Tuning an antibody Fv against a Spiroplasma ArsR regulator

The target is an ArsR family transcriptional regulator from Spiroplasma: MEKKYIRFAEIFKTLGDPTRLKIINVICDCGCNKCAQNILDNLNISQPTLSYHMKMLEQVGLITSTKDKNSKIYNLNLETIAELKDFTSEIQMEKGILKCNNCNK

The starting antibody, numbered sequentially along each chain, is: VH: QVQLVQSGAEVKKPGASVKVSCKGSGYDSTAPYIHWVRQAPGQRLEWIGEINRVFGTAYYNQKFKGRVTLTVDISASTAYMELSSLRSEDTAVYYCAREIILSISSYAMDVWGQGTLVTVSS VL: DVVMTQSPLSLPVTPGEPASISCRSSQSLVDKNGKSYLNWYLQKPGQSPQLLIYGASNRASGVPDRFSGSGSGTDFTLKISRVEAEDVGVYYCMQAYSLMDTFGQGTKVEIK

All structures and binding effects here come from computation, not measurement.

Does heavy P32D with light Y37D tend to improve or spoil binding? It is predicted to spoil it. Originally, heavy Pro32 rests against target Gln59, and light Tyr37 grazes target Lys4. The variant cannot be placed reliably, so contacts do not explain the loss.

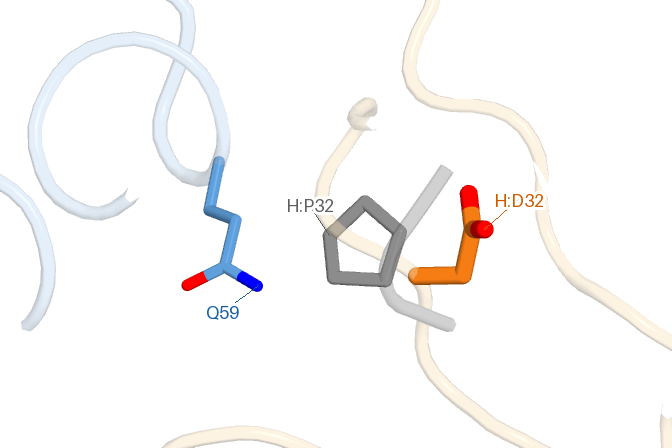
Heavy P32D near target Gln59, with the old side chain gray, the new one orange and the target blue. The close-ups each come from a single predicted structure, whose polar contacts are dashed; only those that persist from model to model count as bonds in the text.

Could heavy S103R with light D31N boost affinity? No, predicted binding stays level. Heavy Arg103 trades serine's hydrogen bonds to target Glu79 and Glu83 for a salt bridge to Glu79, perhaps an even exchange. Light residue 31 only brushes target Lys4 either way.

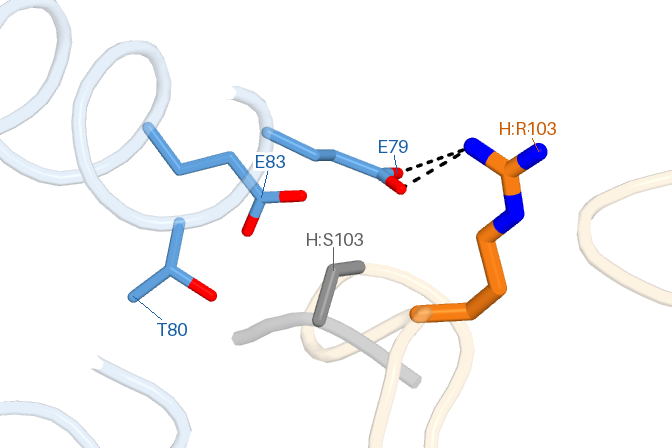
Heavy S103R with target Glu79, Thr80 and Glu83.

Does light N33Y/D101W bind more tightly than the current lead, still the starting design? No, modelled binding is essentially unchanged. Light Tyr33 adds hydrogen bonds to target Glu90 and the Asp86 backbone, while light Trp101 replaces a salt bridge to target Lys3 with packing. Gain and loss may cancel.

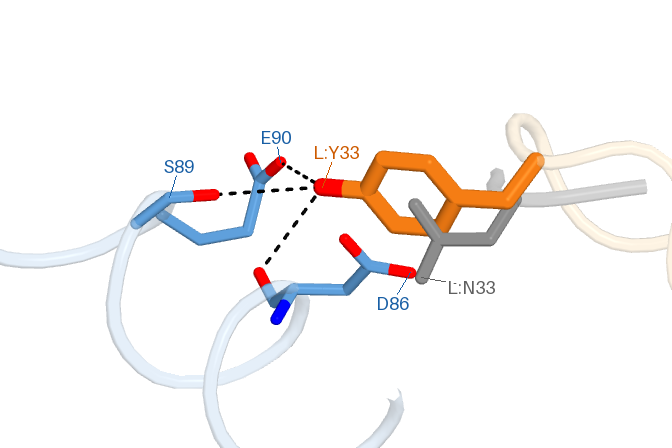
Light N33Y with target Asp86, Ser89 and Glu90.

Would one expect light N33H/Y97R to bind less well than the current lead? No, better binding is expected, and both substitutions are kept. Light His33 turns a glancing contact with target Glu90 into a hydrogen bond. Light Arg97 forms a salt bridge with target Glu2, where tyrosine made a hydrogen bond, and keeps the backbone bond to target Lys3. Both plausibly suit their acidic partners, but neither can be credited alone.

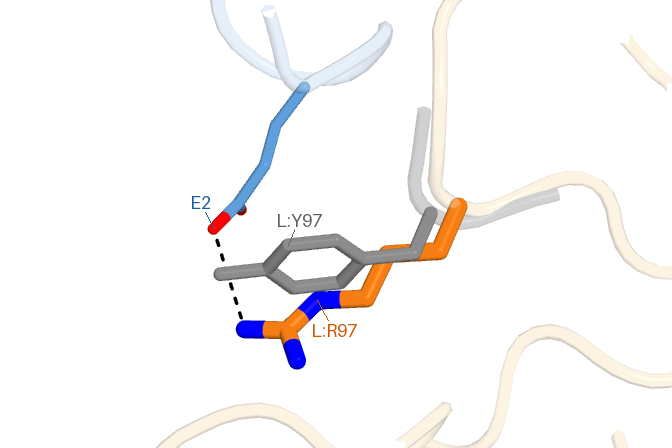
Light Y97R beside target Glu2.

In which direction does light R97K/L99I push binding? Nowhere; the prediction stays put. Light Lys97 loses arginine's contacts with target Glu2, while light Ile99 extends its packing from target Ile6 to Met1 and Lys3. Both positions retain their backbone hydrogen bonds, which may matter more than the salt bridge.

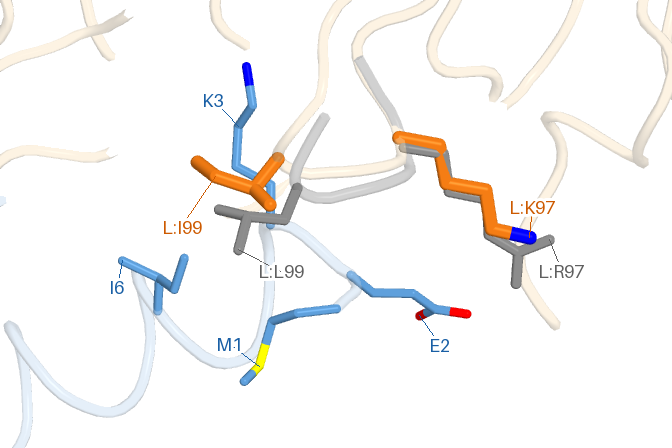
Light R97K/L99I with target Met1, Glu2, Lys3 and Ile6.

Does heavy I104L with light D31F represent an improvement? No, a predicted regression. In the current lead, heavy Ile104 nestles among target Phe8, Ile11, Thr80 and Glu83, and light Asp31 forms a salt bridge with target Lys4. The variant has no dependable binding arrangement, so leucine's different branching and the lost charge are only possible causes.

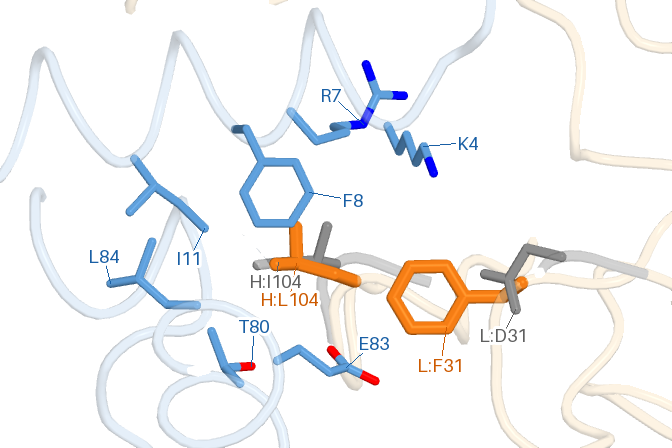
Heavy I104L and light D31F with target residues including Lys4, Phe8, Ile11 and Glu83.

Does light Y37D/R97D tend to help or harm binding? It is predicted to harm it greatly. Light Tyr37 lies at the edge of target Lys4, and light Arg97 pairs with target Glu2. The new contacts are uncertain, but light Asp97 might repel that glutamate. Y37D has also now appeared in two weaker variants.

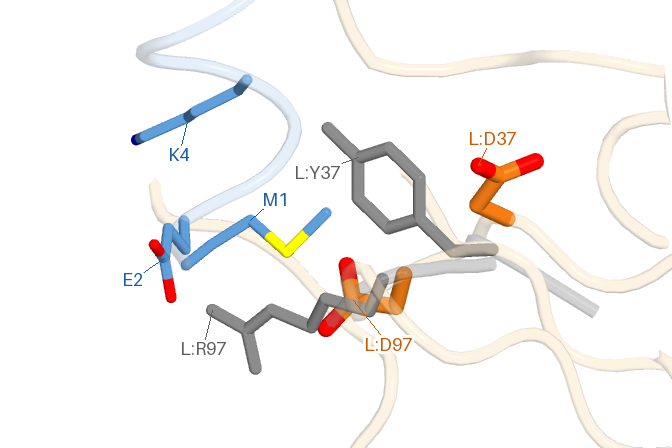
Light Y37D/R97D with target Met1, Glu2 and Lys4.

Could heavy I104V with light L99V boost affinity? Yes, a boost is predicted, and this becomes the current lead. Heavy Val104 keeps target Phe8 and Glu83 as neighbours, exchanging Ile11 and Thr80 for Lys4. Light Val99 adds packing against target Met1 and Lys3, as isoleucine did without a net gain. A compact side chain branched near the backbone may suit heavy 104, though its effect is not isolated.

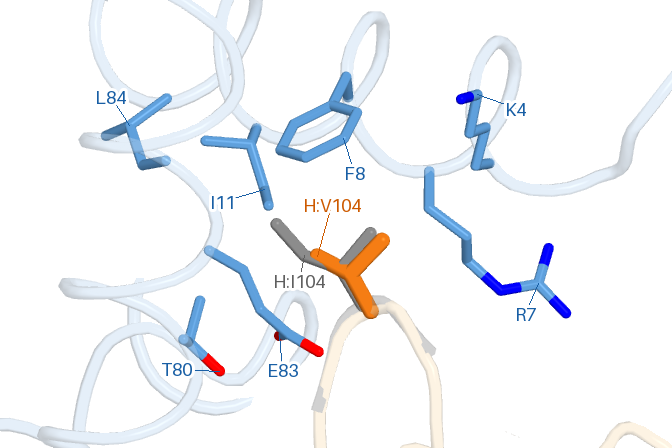
Heavy I104V with target residues including Lys4, Phe8, Ile11 and Glu83.

Does heavy S106K with light S98F bind more tightly than the current lead? Yes, it is modelled to, and both substitutions carry forward. Heavy Ser106 had no steady partner, whereas lysine reaches target Glu79 to form a salt bridge. Light Phe98 lies against target Glu2, which serine only skimmed. Either longer side chain could supply the gain.

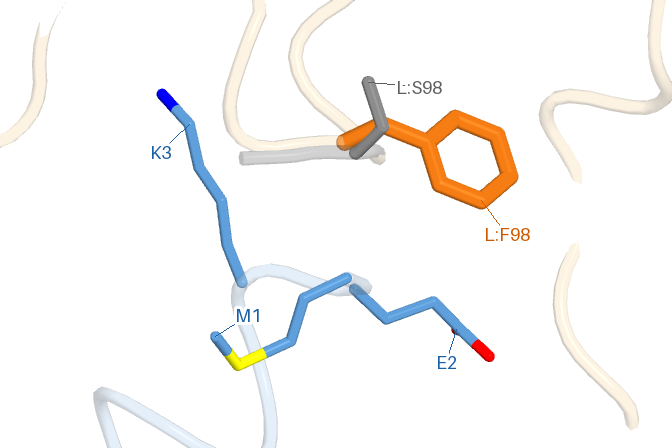
Light S98F with target Met1, Glu2 and Lys3.

Would one expect heavy V54Y/Y107D to bind less well than the current lead? Yes, weaker binding is expected. Heavy Tyr54 keeps valine's contact with target Gln59 but loses Met56. Heavy Asp107 gives up tyrosine's packing against target Lys3 for a salt bridge to Arg7. The new charge pair apparently cannot make up for the lost packing.

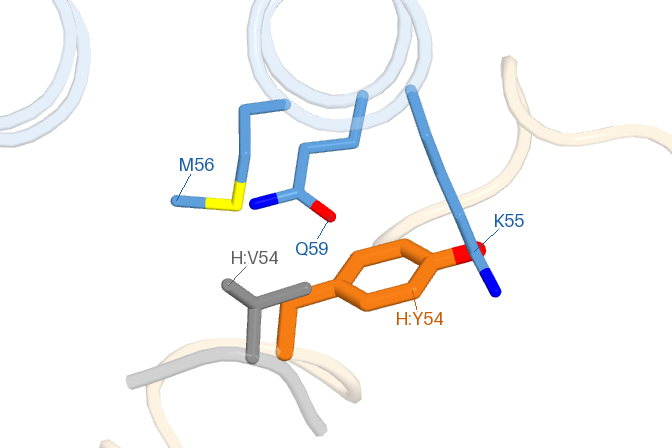
Heavy V54Y with target Lys55, Met56 and Gln59.

In which direction does heavy P32H/K106G push binding? Downward, by prediction. Heavy His32 loses proline's contact with target Gln59, and heavy Gly106 has no side chain to pair with target Glu79. Either loss could be responsible.

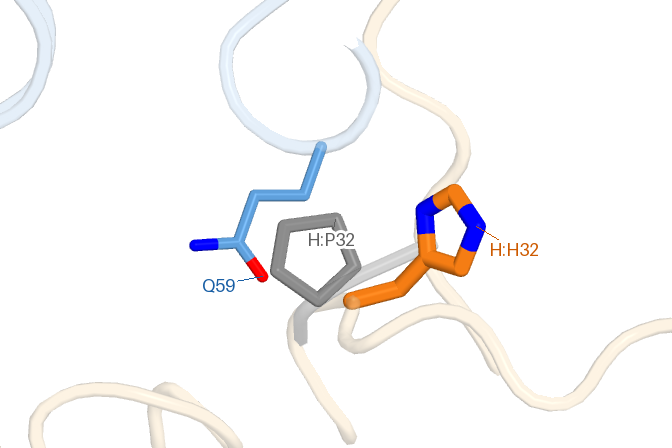
Heavy P32H near target Gln59.

Does light R97K/F98Y represent an improvement? No, computed binding is neither better nor worse. Light Tyr98 leans on target Glu2 just as phenylalanine does. Light Lys97 touches that glutamate without arginine's salt bridge, again suggesting that the bridge is dispensable.

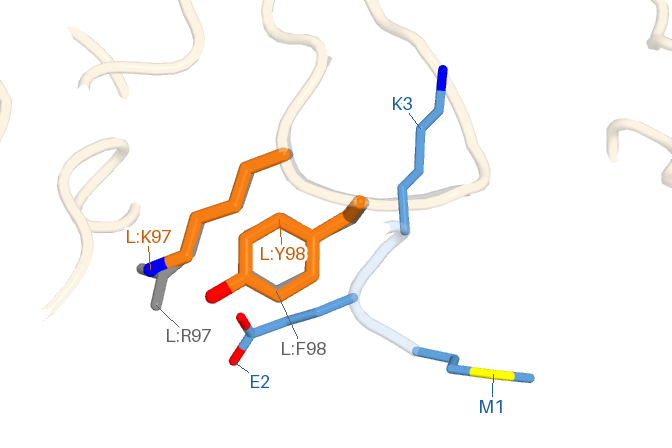
Light R97K/F98Y with target Met1, Glu2 and Lys3.

Does heavy A31V/Y33N tend to improve or spoil binding? It is predicted to improve it, and becomes the current lead. Heavy residue 31 has no steady target contact before or after. Heavy Asn33 keeps tyrosine's hydrogen bond to target Glu10 but lets go of Arg7. Nearby, heavy Thr30 gains a hydrogen bond to target Gln59, and heavy Val54 leaves target Met56 and Gln59 to bond through its backbone with Lys13. The benefit may therefore come indirectly, from the loops resettling.

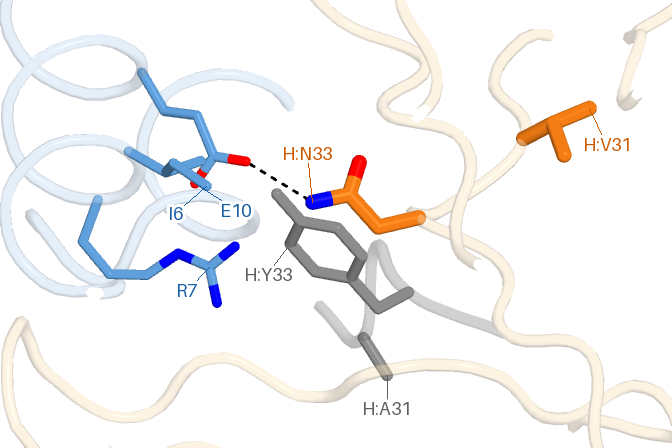
Heavy A31V/Y33N with target Ile6, Arg7 and Glu10.

Could heavy V54I/Y107L boost affinity? No, predicted binding falls sharply. Heavy Ile54 touches target Gln59, abandoning valine's packing and backbone hydrogen bond with target Lys13. Heavy Leu107 retains tyrosine's contact with target Arg7 but loses Lys3. Extra bulk at the first position and a missing ring at the second may both hurt.

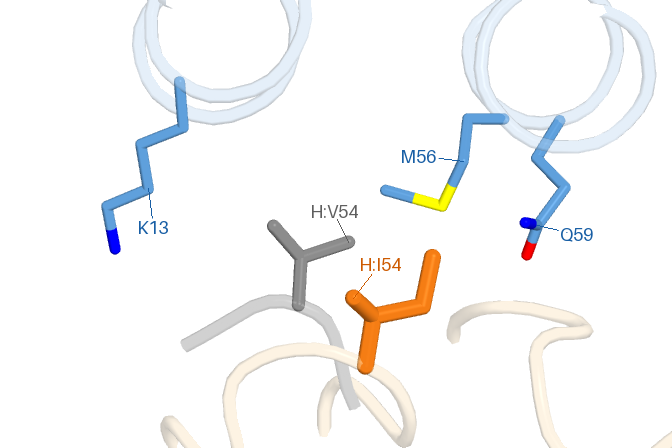
Heavy V54I with target Lys13, Met56 and Gln59.

Does heavy Y107L with light D101E bind more tightly than the current lead? No, modelled binding is weaker. Heavy Leu107 still touches target Lys3 and Arg7, and light Glu101 preserves the salt bridge to target Lys3, so local contacts explain little. Hydrogen bonds to target Glu10, Lys13 and Gln59 disappear elsewhere, suggesting a shifted fit.

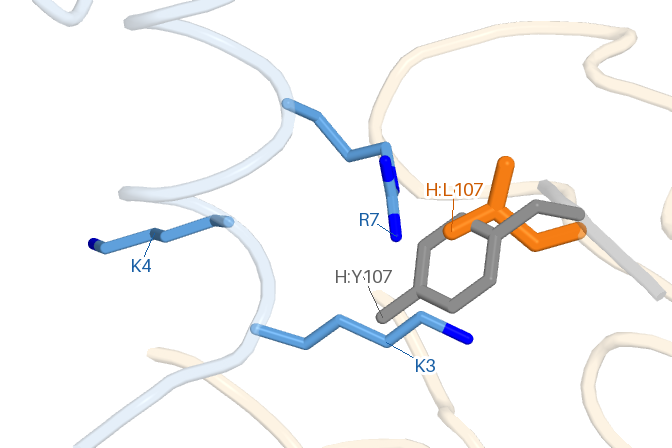
Heavy Y107L with target Lys3, Lys4 and Arg7.

The best design combines heavy A31V/Y33N/I104V/S106K with light N33H/Y97R/S98F/L99V. It is predicted to bind far better than the start, with moderate confidence in its interface. Its sequence is: VH: QVQLVQSGAEVKKPGASVKVSCKGSGYDSTVPNIHWVRQAPGQRLEWIGEINRVFGTAYYNQKFKGRVTLTVDISASTAYMELSSLRSEDTAVYYCAREIILSVSKYAMDVWGQGTLVTVSS VL: DVVMTQSPLSLPVTPGEPASISCRSSQSLVDKHGKSYLNWYLQKPGQSPQLLIYGASNRASGVPDRFSGSGSGTDFTLKISRVEAEDVGVYYCMQARFVMDTFGQGTKVEIK

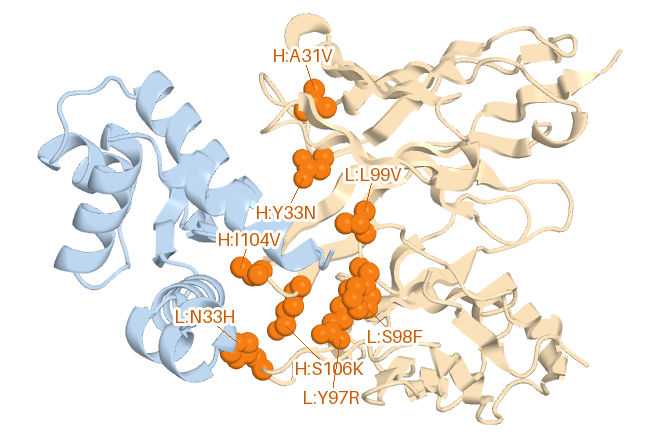
The final complex, with the target pale blue, the binder pale orange and substituted side chains as orange spheres.

Against this target, the predictions favor matching each charged patch. Heavy Lys106 and light Lys35 meet target Glu79, while light Lys32 and His33 meet target Glu90. Heavy Glu50 and light Asp101 pair with target Lys3, and heavy Glu99 with target Arg7. Heavy Asn33 and Asn52 offer hydrogen bonds to target Glu10.

They also favor compact valines at heavy 54 and 104 and light 99, proline at heavy 32, tyrosine at heavy 107, a basic residue at light 97 and an aromatic one at light 98. They discourage aspartate at light 37 or 97, enlarging heavy Val54, and replacing heavy Pro32 or Tyr107. Because every variant changes two residues, each single-position preference remains an inference.